# Side-chain swaps in a nanobody modelled against a PqqD family protein

The starting design is a nanobody (VHH) of 118 residues, modelled with one face of its framework and parts of its CDR loops against a PqqD family protein from Chloroflexota. All structures here are computed, and the effect of each swap is judged from interface scores rather than by experiment.

Target sequence: MNNYPIIHPGLTWRLLDGEAVIVSPVTGEIRVLNQVGAEIWQMVANDFTFAQIVSAITKQYGLSAKEAESDLSNFLVDLEDRGLISWQK

Starting nanobody: EVQLQESGGGLVQAGGSLRLSCAASGSIASAITAGWYRQAPGKQREVVAVITSLGITMYVDSVKGRFTISRDNAKNTVYLQMNSLKPEDTAVYYCNVKRGYYPPYDEWGKGTLVTVSS

Predicted starting complex, target first:
């Protein structure tokens, strides 16, 4: 239904040793995502859809599609609650 | 500001191979990601493959095992090796480069047409 998550414009981020460091220019807040979160973040930044990210996680970590969907949904809700992503409709 | 120029598209029979190149007018070493997207007639543009500054590659499932993205920072060029091509791969292929720190930018090439005949 909703197509895919998108990173809020204005955030800056970079990779440091496989982790993502994210800075809000408005608040100055710094967030660090571990390797798994950084991989998901990069897929979001490059316009992968929710379904495509689920497929990648399923294959990479040997999860069922159901587990991957649940884990990804929870992670993205947390990112949305923190103002780091929104959803493209 | 970086300008991107794709090359290597064309007409190929199913099962064939093509190698796309994306030449950048300046350094891409600082780019967070470089990638290839495609747009088939009547469809939205979709991601195909991405390579990060650390060399990590990501692919959509429909091309995994058949396509390989690479980059050569010394030549400021991104490549897409496309093997085992299918008619479903017919699209205009676009190169993209993203920089994830200030100033952020998102640069796109003009596209190169790939047509895969049955």
């Amino acid at each position: 239904m909703n197509n895919y998550p998108i990173i809020h414009p204005g955030l800056t981020w970079r990779l440091l040793d496989g982790e993502a460091v994210i800075v809000s220019p408005v608040t100055g807040e710094i967030r660090v995502l571990n390797q798994v979160g950084a991989e998901i973040w990069q897929m979001v930044a490059n316009d992968f859809t929710f379904a495509q990210i689920v497929s990648a996680i399923t294959k990479q970590y040997g999860l069922s599609a159901k587990e991957a969907e649940s884990d990804l949904s929870n992670f993205l809700v947390d990112l949305e609650d923190r103002g780091l992503i929104s959803w493209q409709k | 500001e970086v300008q991107l120029q794709e090359s290597g598209g064309g007409l190929v029979q199913a099962g064939g191979s093509l190698r796309l190149s994306c030449a950048a007018s300046g350094s891409i070493a600082s780019a967070i990601t470089a990638g290839w997207y495609r747009q088939a007639p009547g469809k939205q543009r979709e991601v195909v493959a991405v390579i990060t500054s650390l060399g990590i590659t990501m692919y959509v499932d429909s091309v995994k095992g058949r396509f390989t993205i690479s980059r050569d920072n010394a030549k400021n060029t991104v490549y897409l090796q496309m093997n085992s091509l299918k008619p479903e791969d017919t699209a205009v292929y676009y190169c993209n480069v993203k920089r994830g720190y200030y100033p952020p930018y998102d640069e796109w090439g003009k596209g190169t047409l790939v047509t895969v005949s049955s």

Residues are numbered sequentially along each chain, not by an antibody scheme.

The binder's Thr33 (CDR1), Val50 (CDR2) and Lys98 (CDR3) gather around Asn46 on a target helix, with Thr33 forming a hydrogen bond to it. Framework Tyr37 hydrogen-bonds to the target's Asn46 backbone and to Asp47. Binder Val47, Met58 and Val60 cover target Phe48, with Met58 also reaching Gln42 and Met43, and Val60 reaching Gln52. Framework Asp61 makes a hydrogen bond to target Ser55 and a salt bridge to Lys59, while Ile32 of CDR1 rests against Trp13 on a target strand.

Every swap is in the binder. Each variant is made from and compared with the parent, the best design up to that point.

## 1. Val50 to Phe, Leu54 to Ile, Tyr101 to Leu

These three swaps together are predicted to be harmful, and the starting design remains the parent. In CDR2, Val50 lies against target Asn46 and Leu54 grazes Gly18; in CDR3, Tyr101 brushes target Trp13 and Arg14. The variant cannot be placed reliably, so there are no new contacts to identify a culprit.

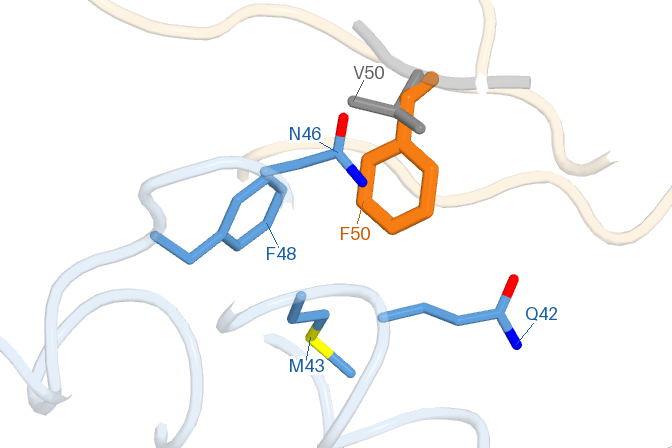
Val50 to Phe near target Gln42, Met43, Asn46 and Phe48, with the old side chain gray, the new one orange and target residues blue. These views use one predicted model apiece and draw its polar contacts as dashes; the text goes by what most predictions agree on, which may be fewer bonds.

## 2. Lys98 to Glu, Tyr101 to Ile

With these two CDR3 swaps, the variant is a poorer predicted binder and is set aside. Its position on the target is uncertain. Lys98 normally lies against target Asn46, and a negative charge there might be unwelcome near Asp47, but the loss of the Tyr101 ring could also matter.

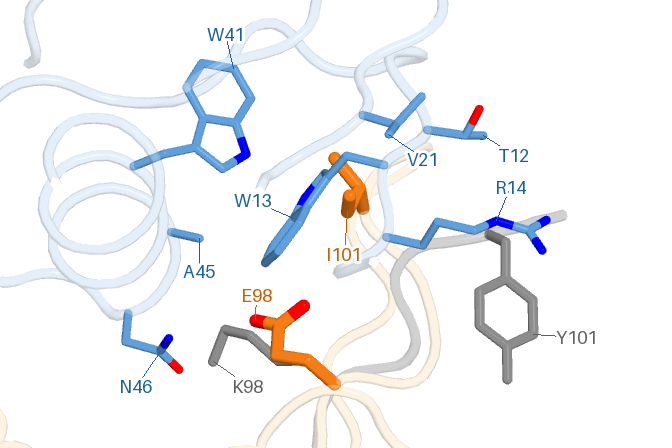
Tyr101 to Ile and Lys98 to Glu, laid onto the parent's pose near target Trp13, Arg14, Ala45 and Asn46.

## 3. Leu54 to Glu, Gly100 to Glu

This pair is predicted to be helpful, and the variant becomes the parent. Where Leu54 only grazed target Gly18, Glu54 hydrogen-bonds to the backbone of Asp17 and Gly18 and lies against Asp17. A carboxylate can accept bonds from the exposed amides of such a loop, which leucine's side chain cannot.

In CDR3, Gly100 had no lasting contact, whereas Glu100 leans on target Trp13 and forms a backbone-to-backbone hydrogen bond with it. Binder Ile32 also reaches target Leu15. Either swap, or both, could account for the gain.

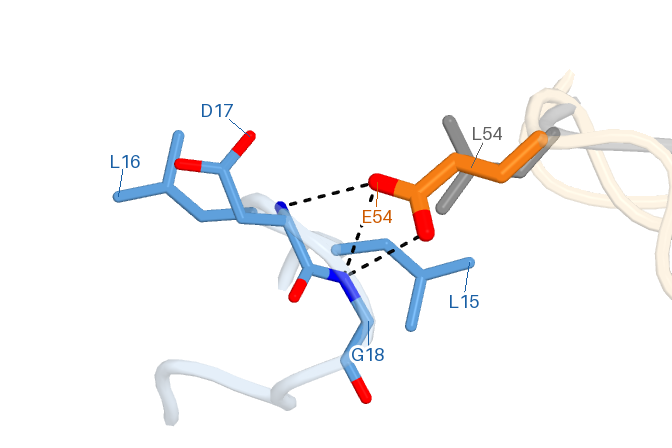
Leu54 to Glu beside target Leu15, Leu16, Asp17 and Gly18.

## 4. Glu100 to Asp

Shortening this acid is predicted to be harmless but brings no gain, so Glu100 stays. Asp100 loses both contacts with target Trp13. Binder Ile32 comes away from target Trp13 and Leu15, and Thr33 sits less snugly on Asn46. New contacts may compensate: binder Tyr101 settles against target Trp13 and Ala45, and binder Asp61 against Ser55.

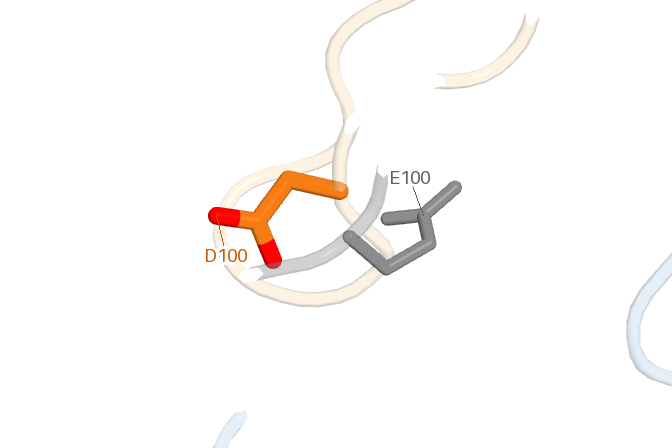
Glu100 to Asp, with the old binder laid onto the new pose and no target residue close enough to draw.

## 5. Lys98 to Asn

The Asn98 variant is inferior by the score and is dropped. The parent's Lys98 makes only light contact with target Ala45, Asn46 and Asp47. Asn98 instead skims target Arg14, and the whole binder sits differently. The long, positive side chain may help set the orientation, which would also fit variant 2.

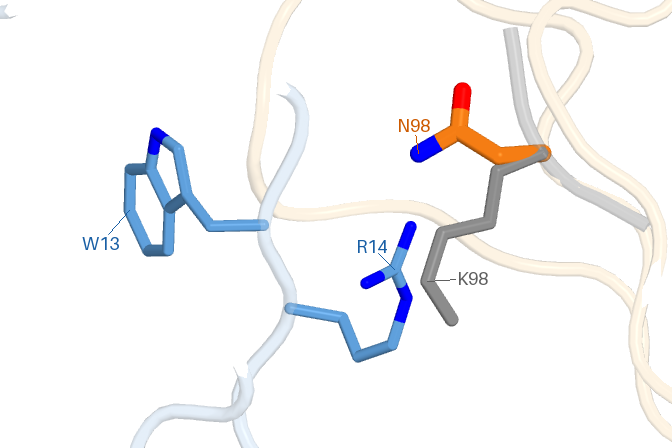
Lys98 to Asn near target Trp13 and Arg14, with the old binder laid onto the new pose.

## 6. Thr33 to Val, Tyr101 to Ser

The combination is predicted to be very harmful, leaving the parent unchanged. No dependable arrangement of the complex emerges. Valine has threonine's shape but lacks its hydroxyl, so it cannot make a side-chain hydrogen bond to target Asn46. Serine removes the ring that this parent rests on target Arg14. The two effects cannot be separated.

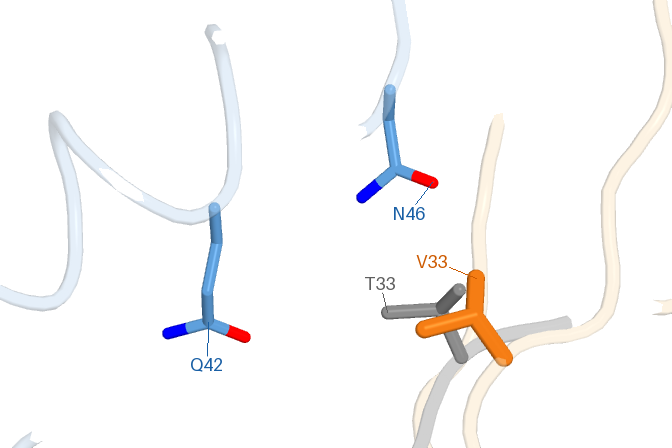
Thr33 to Val near target Gln42 and Asn46.

## 7. Val50 to Asp, Glu54 to Val

These CDR2 swaps give a much poorer predicted binder, which is discarded. The variant has no trustworthy pose, so any explanation is an inference. Asp50 would put a charge into the close contact with target Asn46, and Val54 could not accept hydrogen bonds from the backbone of target Asp17 and Gly18.

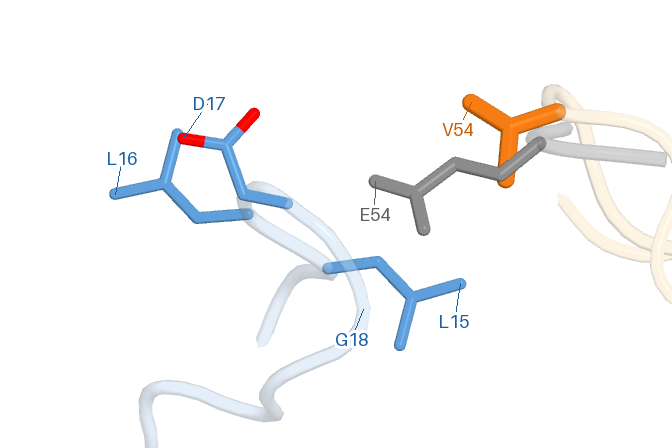
Glu54 to Val, laid onto the parent's pose beside target Leu15 through Gly18.

## 8. Val50 to Phe

On its own, this swap is about level with the parent by the score, and Val50 is retained. Valine touches only target Asn46, while the ring also reaches Gln42, Met43 and Phe48. However, binder Met58 gives up target Gln42 and Phe48 and picks up Glu39, and binder Ile32 loses Leu15. The ring seems largely to take over surface that methionine already covered.

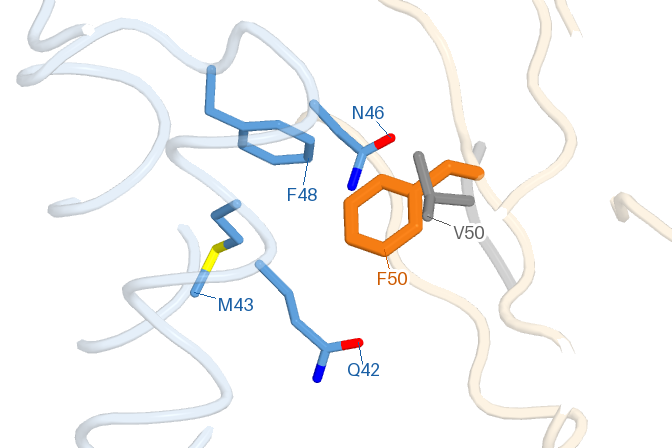
Val50 to Phe among target Gln42, Met43, Asn46 and Phe48.

## 9. Ser30 to Asn, Glu54 to Leu, Glu100 to Gly

This variant is markedly inferior by the score and is not kept. It undoes both swaps of variant 3, removing the glutamates that contact target Asp17, Gly18 and Trp13, and no reliable pose is found. Ser30 in CDR1 has no lasting target contact. Yet Asn30 is the only difference from the starting design, which does dock, so it may contribute as well.

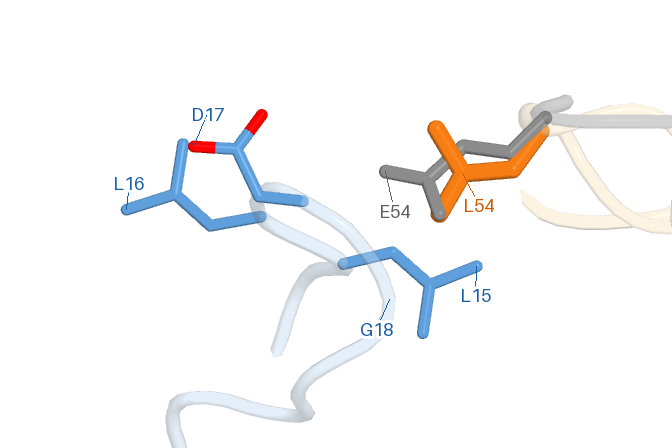
Glu54 to Leu, laid onto the parent's pose next to target Leu15 through Gly18.

## 10. Thr33 to His, Glu100 to Ile

Together these swaps are predicted to be strongly harmful, and the parent stands. The model cannot settle on a placement. Histidine may be too bulky for threonine's place against target Asn46, while branched isoleucine might disturb the backbone bond from position 100 to target Trp13.

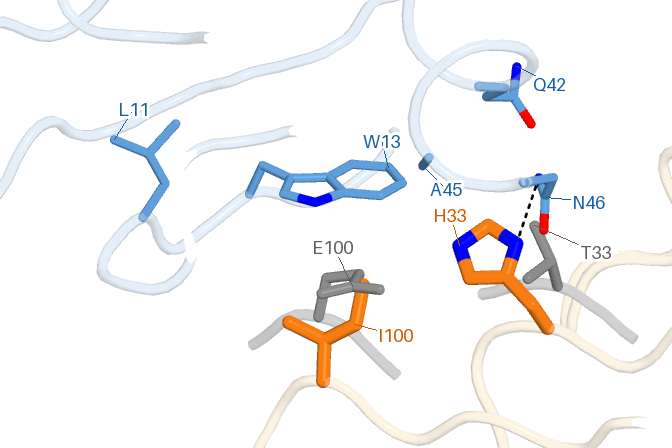
Thr33 to His and Glu100 to Ile near target Leu11, Trp13, Gln42, Ala45 and Asn46.

## 11. Tyr101 to Gly

Removing this side chain gives a better predicted binder and a new parent. Tyr101 rested on target Arg14, whereas Gly101 hydrogen-bonds through its backbone to target Thr12. Binder Glu100 trades its packing against target Trp13 for a salt bridge with Arg14, and binder Tyr102 reaches target Gly10 and Pro25. Binder Ile32 loses target Leu15. Glycine's small size and flexibility probably let CDR3 settle along the target strand.

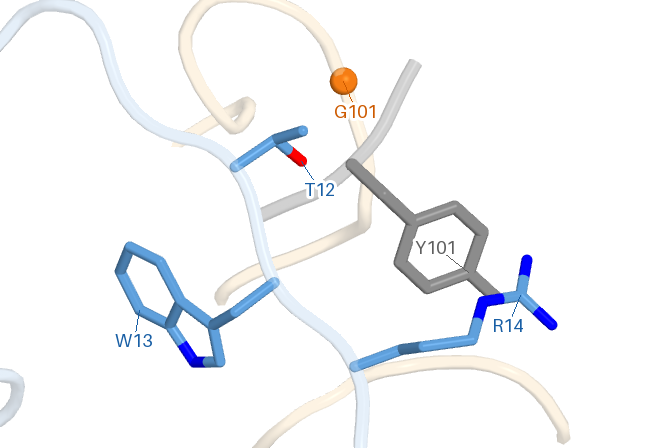
Tyr101 to Gly beside target Thr12, Trp13 and Arg14.

## 12. Gly101 to Ser

Serine here is predicted to be harmful, so Gly101 is kept. The backbone hydrogen bond to target Thr12 gives way to a faint contact. Even a small side chain appears to hinder the close approach or backbone shape that glycine allows.

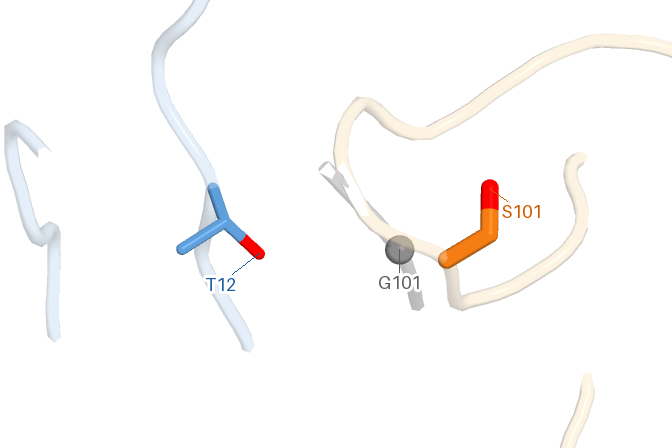
Gly101 to Ser beside target Thr12.

## 13. Thr33 to Asn

The Asn33 variant is far inferior by the score and is rejected. Like threonine, asparagine lies against target Asn46 and hydrogen-bonds to it, and it even adds a bond to target Gln42. The contacts do not explain the loss. Threonine's compact, branched shape may matter as much as its ability to form hydrogen bonds.

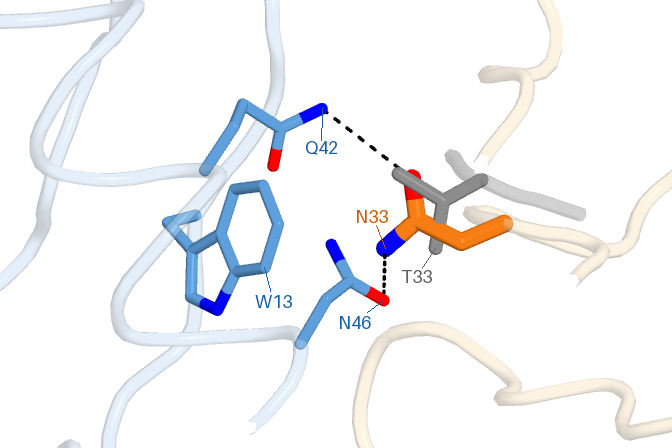
Thr33 to Asn near target Trp13, Gln42 and Asn46.

## 14. Gly55 to Lys, Tyr102 to Leu, Pro104 to Val

The three swaps are predicted to be helpful as a set, and all pass into the new parent. Position 55 in CDR2 has no lasting target contact before or after. In CDR3, Leu102 lies against target Thr12, where tyrosine touched Gly10 and Pro25. Val104 keeps proline's contact with target Trp13, adds Thr12 and makes a backbone-to-backbone hydrogen bond with Leu11. Unlike proline, valine has an amide hydrogen to donate, which may favor this pairing.

Elsewhere, binder Pro103 meets target Gly10, Ile32 regains Leu15 and Lys98 hydrogen-bonds to the backbone of target Ala45. Binder Thr33 loses its packing against target Asn46 but keeps the hydrogen bond. No single swap can be given the credit.

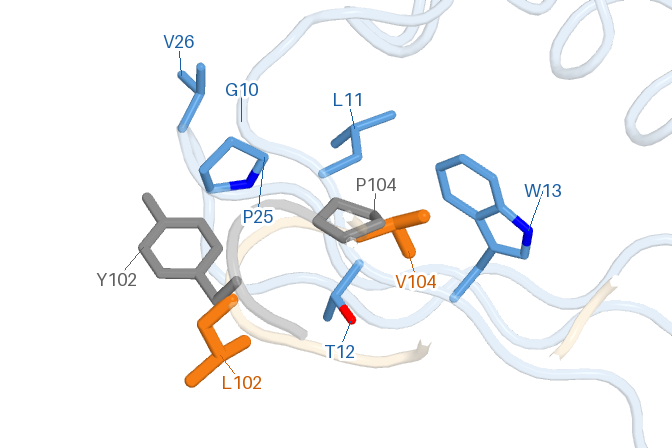
Pro104 to Val and Tyr102 to Leu near target Gly10, Leu11, Thr12, Trp13 and Pro25.

## 15. Glu100 to Asp

In this parent, the swap is predicted to be neutral, and Glu100 is carried forward. Glutamate here lies against target Arg14; aspartate does the same and also forms a salt bridge with it. That extra interaction brings no clear benefit, and as in variant 4 either acid serves.

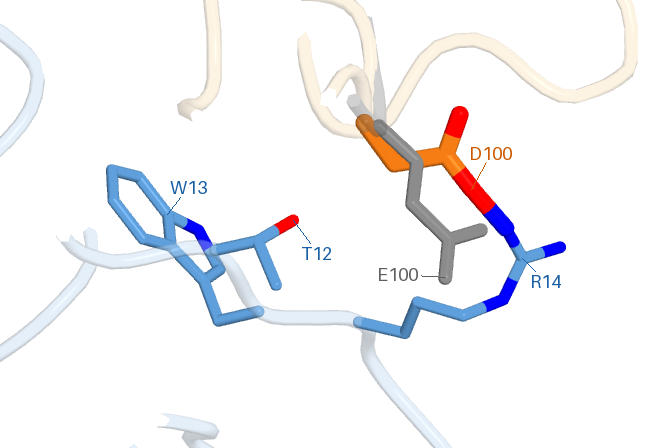
Glu100 to Asp near target Thr12, Trp13 and Arg14.

## 16. Thr33 to Pro

Proline makes this a far poorer predicted binder, so Thr33 remains. The variant cannot be docked with confidence. Proline has no hydroxyl to bond with target Asn46, and its ring may also distort the CDR1 backbone.

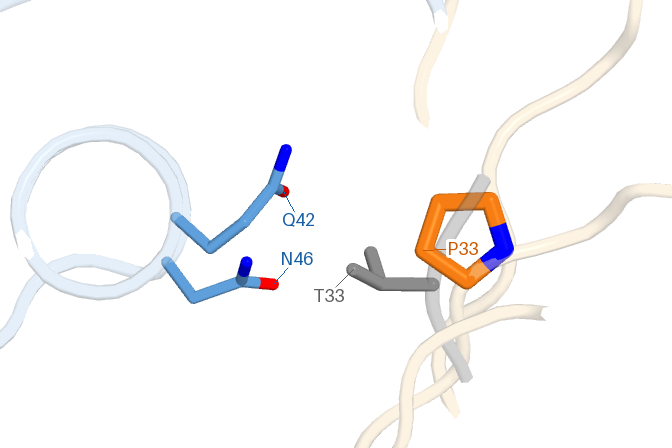
Thr33 to Pro, laid onto the parent's pose near target Gln42 and Asn46.

## 17. Pro103 to Val

By the score, this CDR3 swap is inferior, and the parent keeps Pro103. Valine preserves the contact with target Gly10 and adds Leu11, and binder Thr33 again sits snugly on target Asn46. However, binder Leu102 comes away from target Thr12. Proline's rigidity may hold its neighbor in place along the strand.

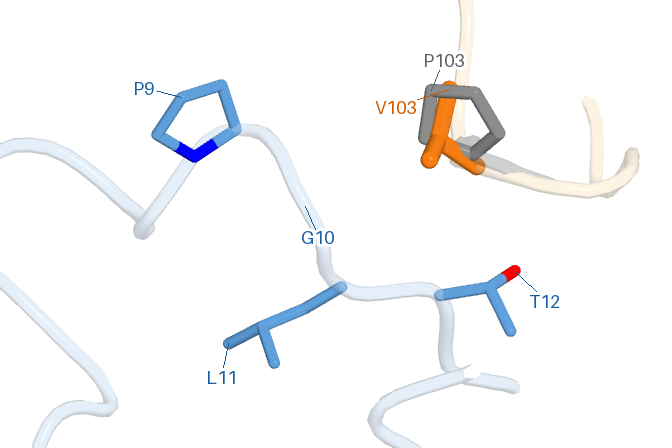
Pro103 to Val beside target Pro9, Gly10, Leu11 and Thr12.

## The final design

Variant 14 is the best overall. It is far superior to the starting design by the score, and its interface is modelled with confidence. It carries Leu54 to Glu, Gly55 to Lys, Gly100 to Glu, Tyr101 to Gly, Tyr102 to Leu and Pro104 to Val.

Final nanobody: EVQLQESGGGLVQAGGSLRLSCAASGSIASAITAGWYRQAPGKQREVVAVITSEKITMYVDSVKGRFTISRDNAKNTVYLQMNSLKPEDTAVYYCNVKREGLPVYDEWGKGTLVTVSS

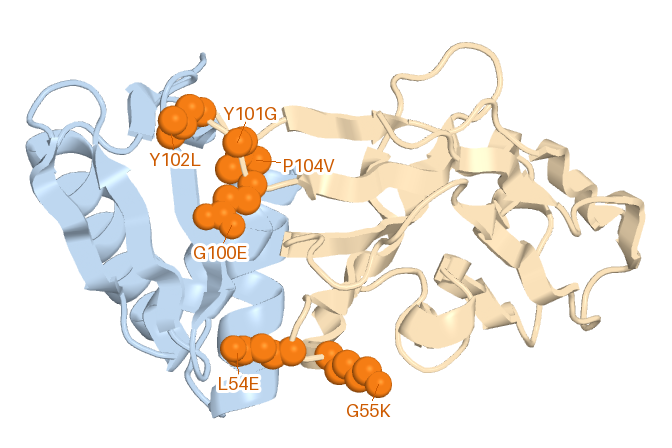
The final complex, with the target pale blue, the binder pale orange and side chains that differ from the start shown as orange spheres.

## What the predictions favor

Around target Asn46, the predictions favor keeping binder Thr33 and the long, positive Lys98. Every variant that replaces either does worse, including the single swaps to Asn or Pro at 33 and to Asn at 98. Position 50 accepts hydrophobic Val or Phe. Binder Tyr37, Val47, Met58, Val60 and Asp61 supply polar bonds and hydrophobic cover around target Asp47, Phe48 and Lys59, although none of them is varied here.

Along target Gly10 to Arg14, the favored CDR3 lies close enough to make backbone hydrogen bonds. It has an acid at 100 facing target Arg14, glycine at 101 and proline at 103, with Leu102 and Val104 supported only as part of a set. Binder Ile32 adds hydrophobic contact with target Trp13 and Leu15. At the target's Asp17–Gly18 loop, the best designs use Glu54 to bond with the backbone despite the nearby like charge, though its effect is never isolated.

The predictions argue against replacing Thr33, Lys98 or Pro103, against a side chain at 101 and, less certainly, against a charge at 50 or a hydrophobic residue at 54. They also caution against choosing a swap for its added contacts alone: Phe50, Asn33 and Val103 each touch more target residues without improving predicted binding.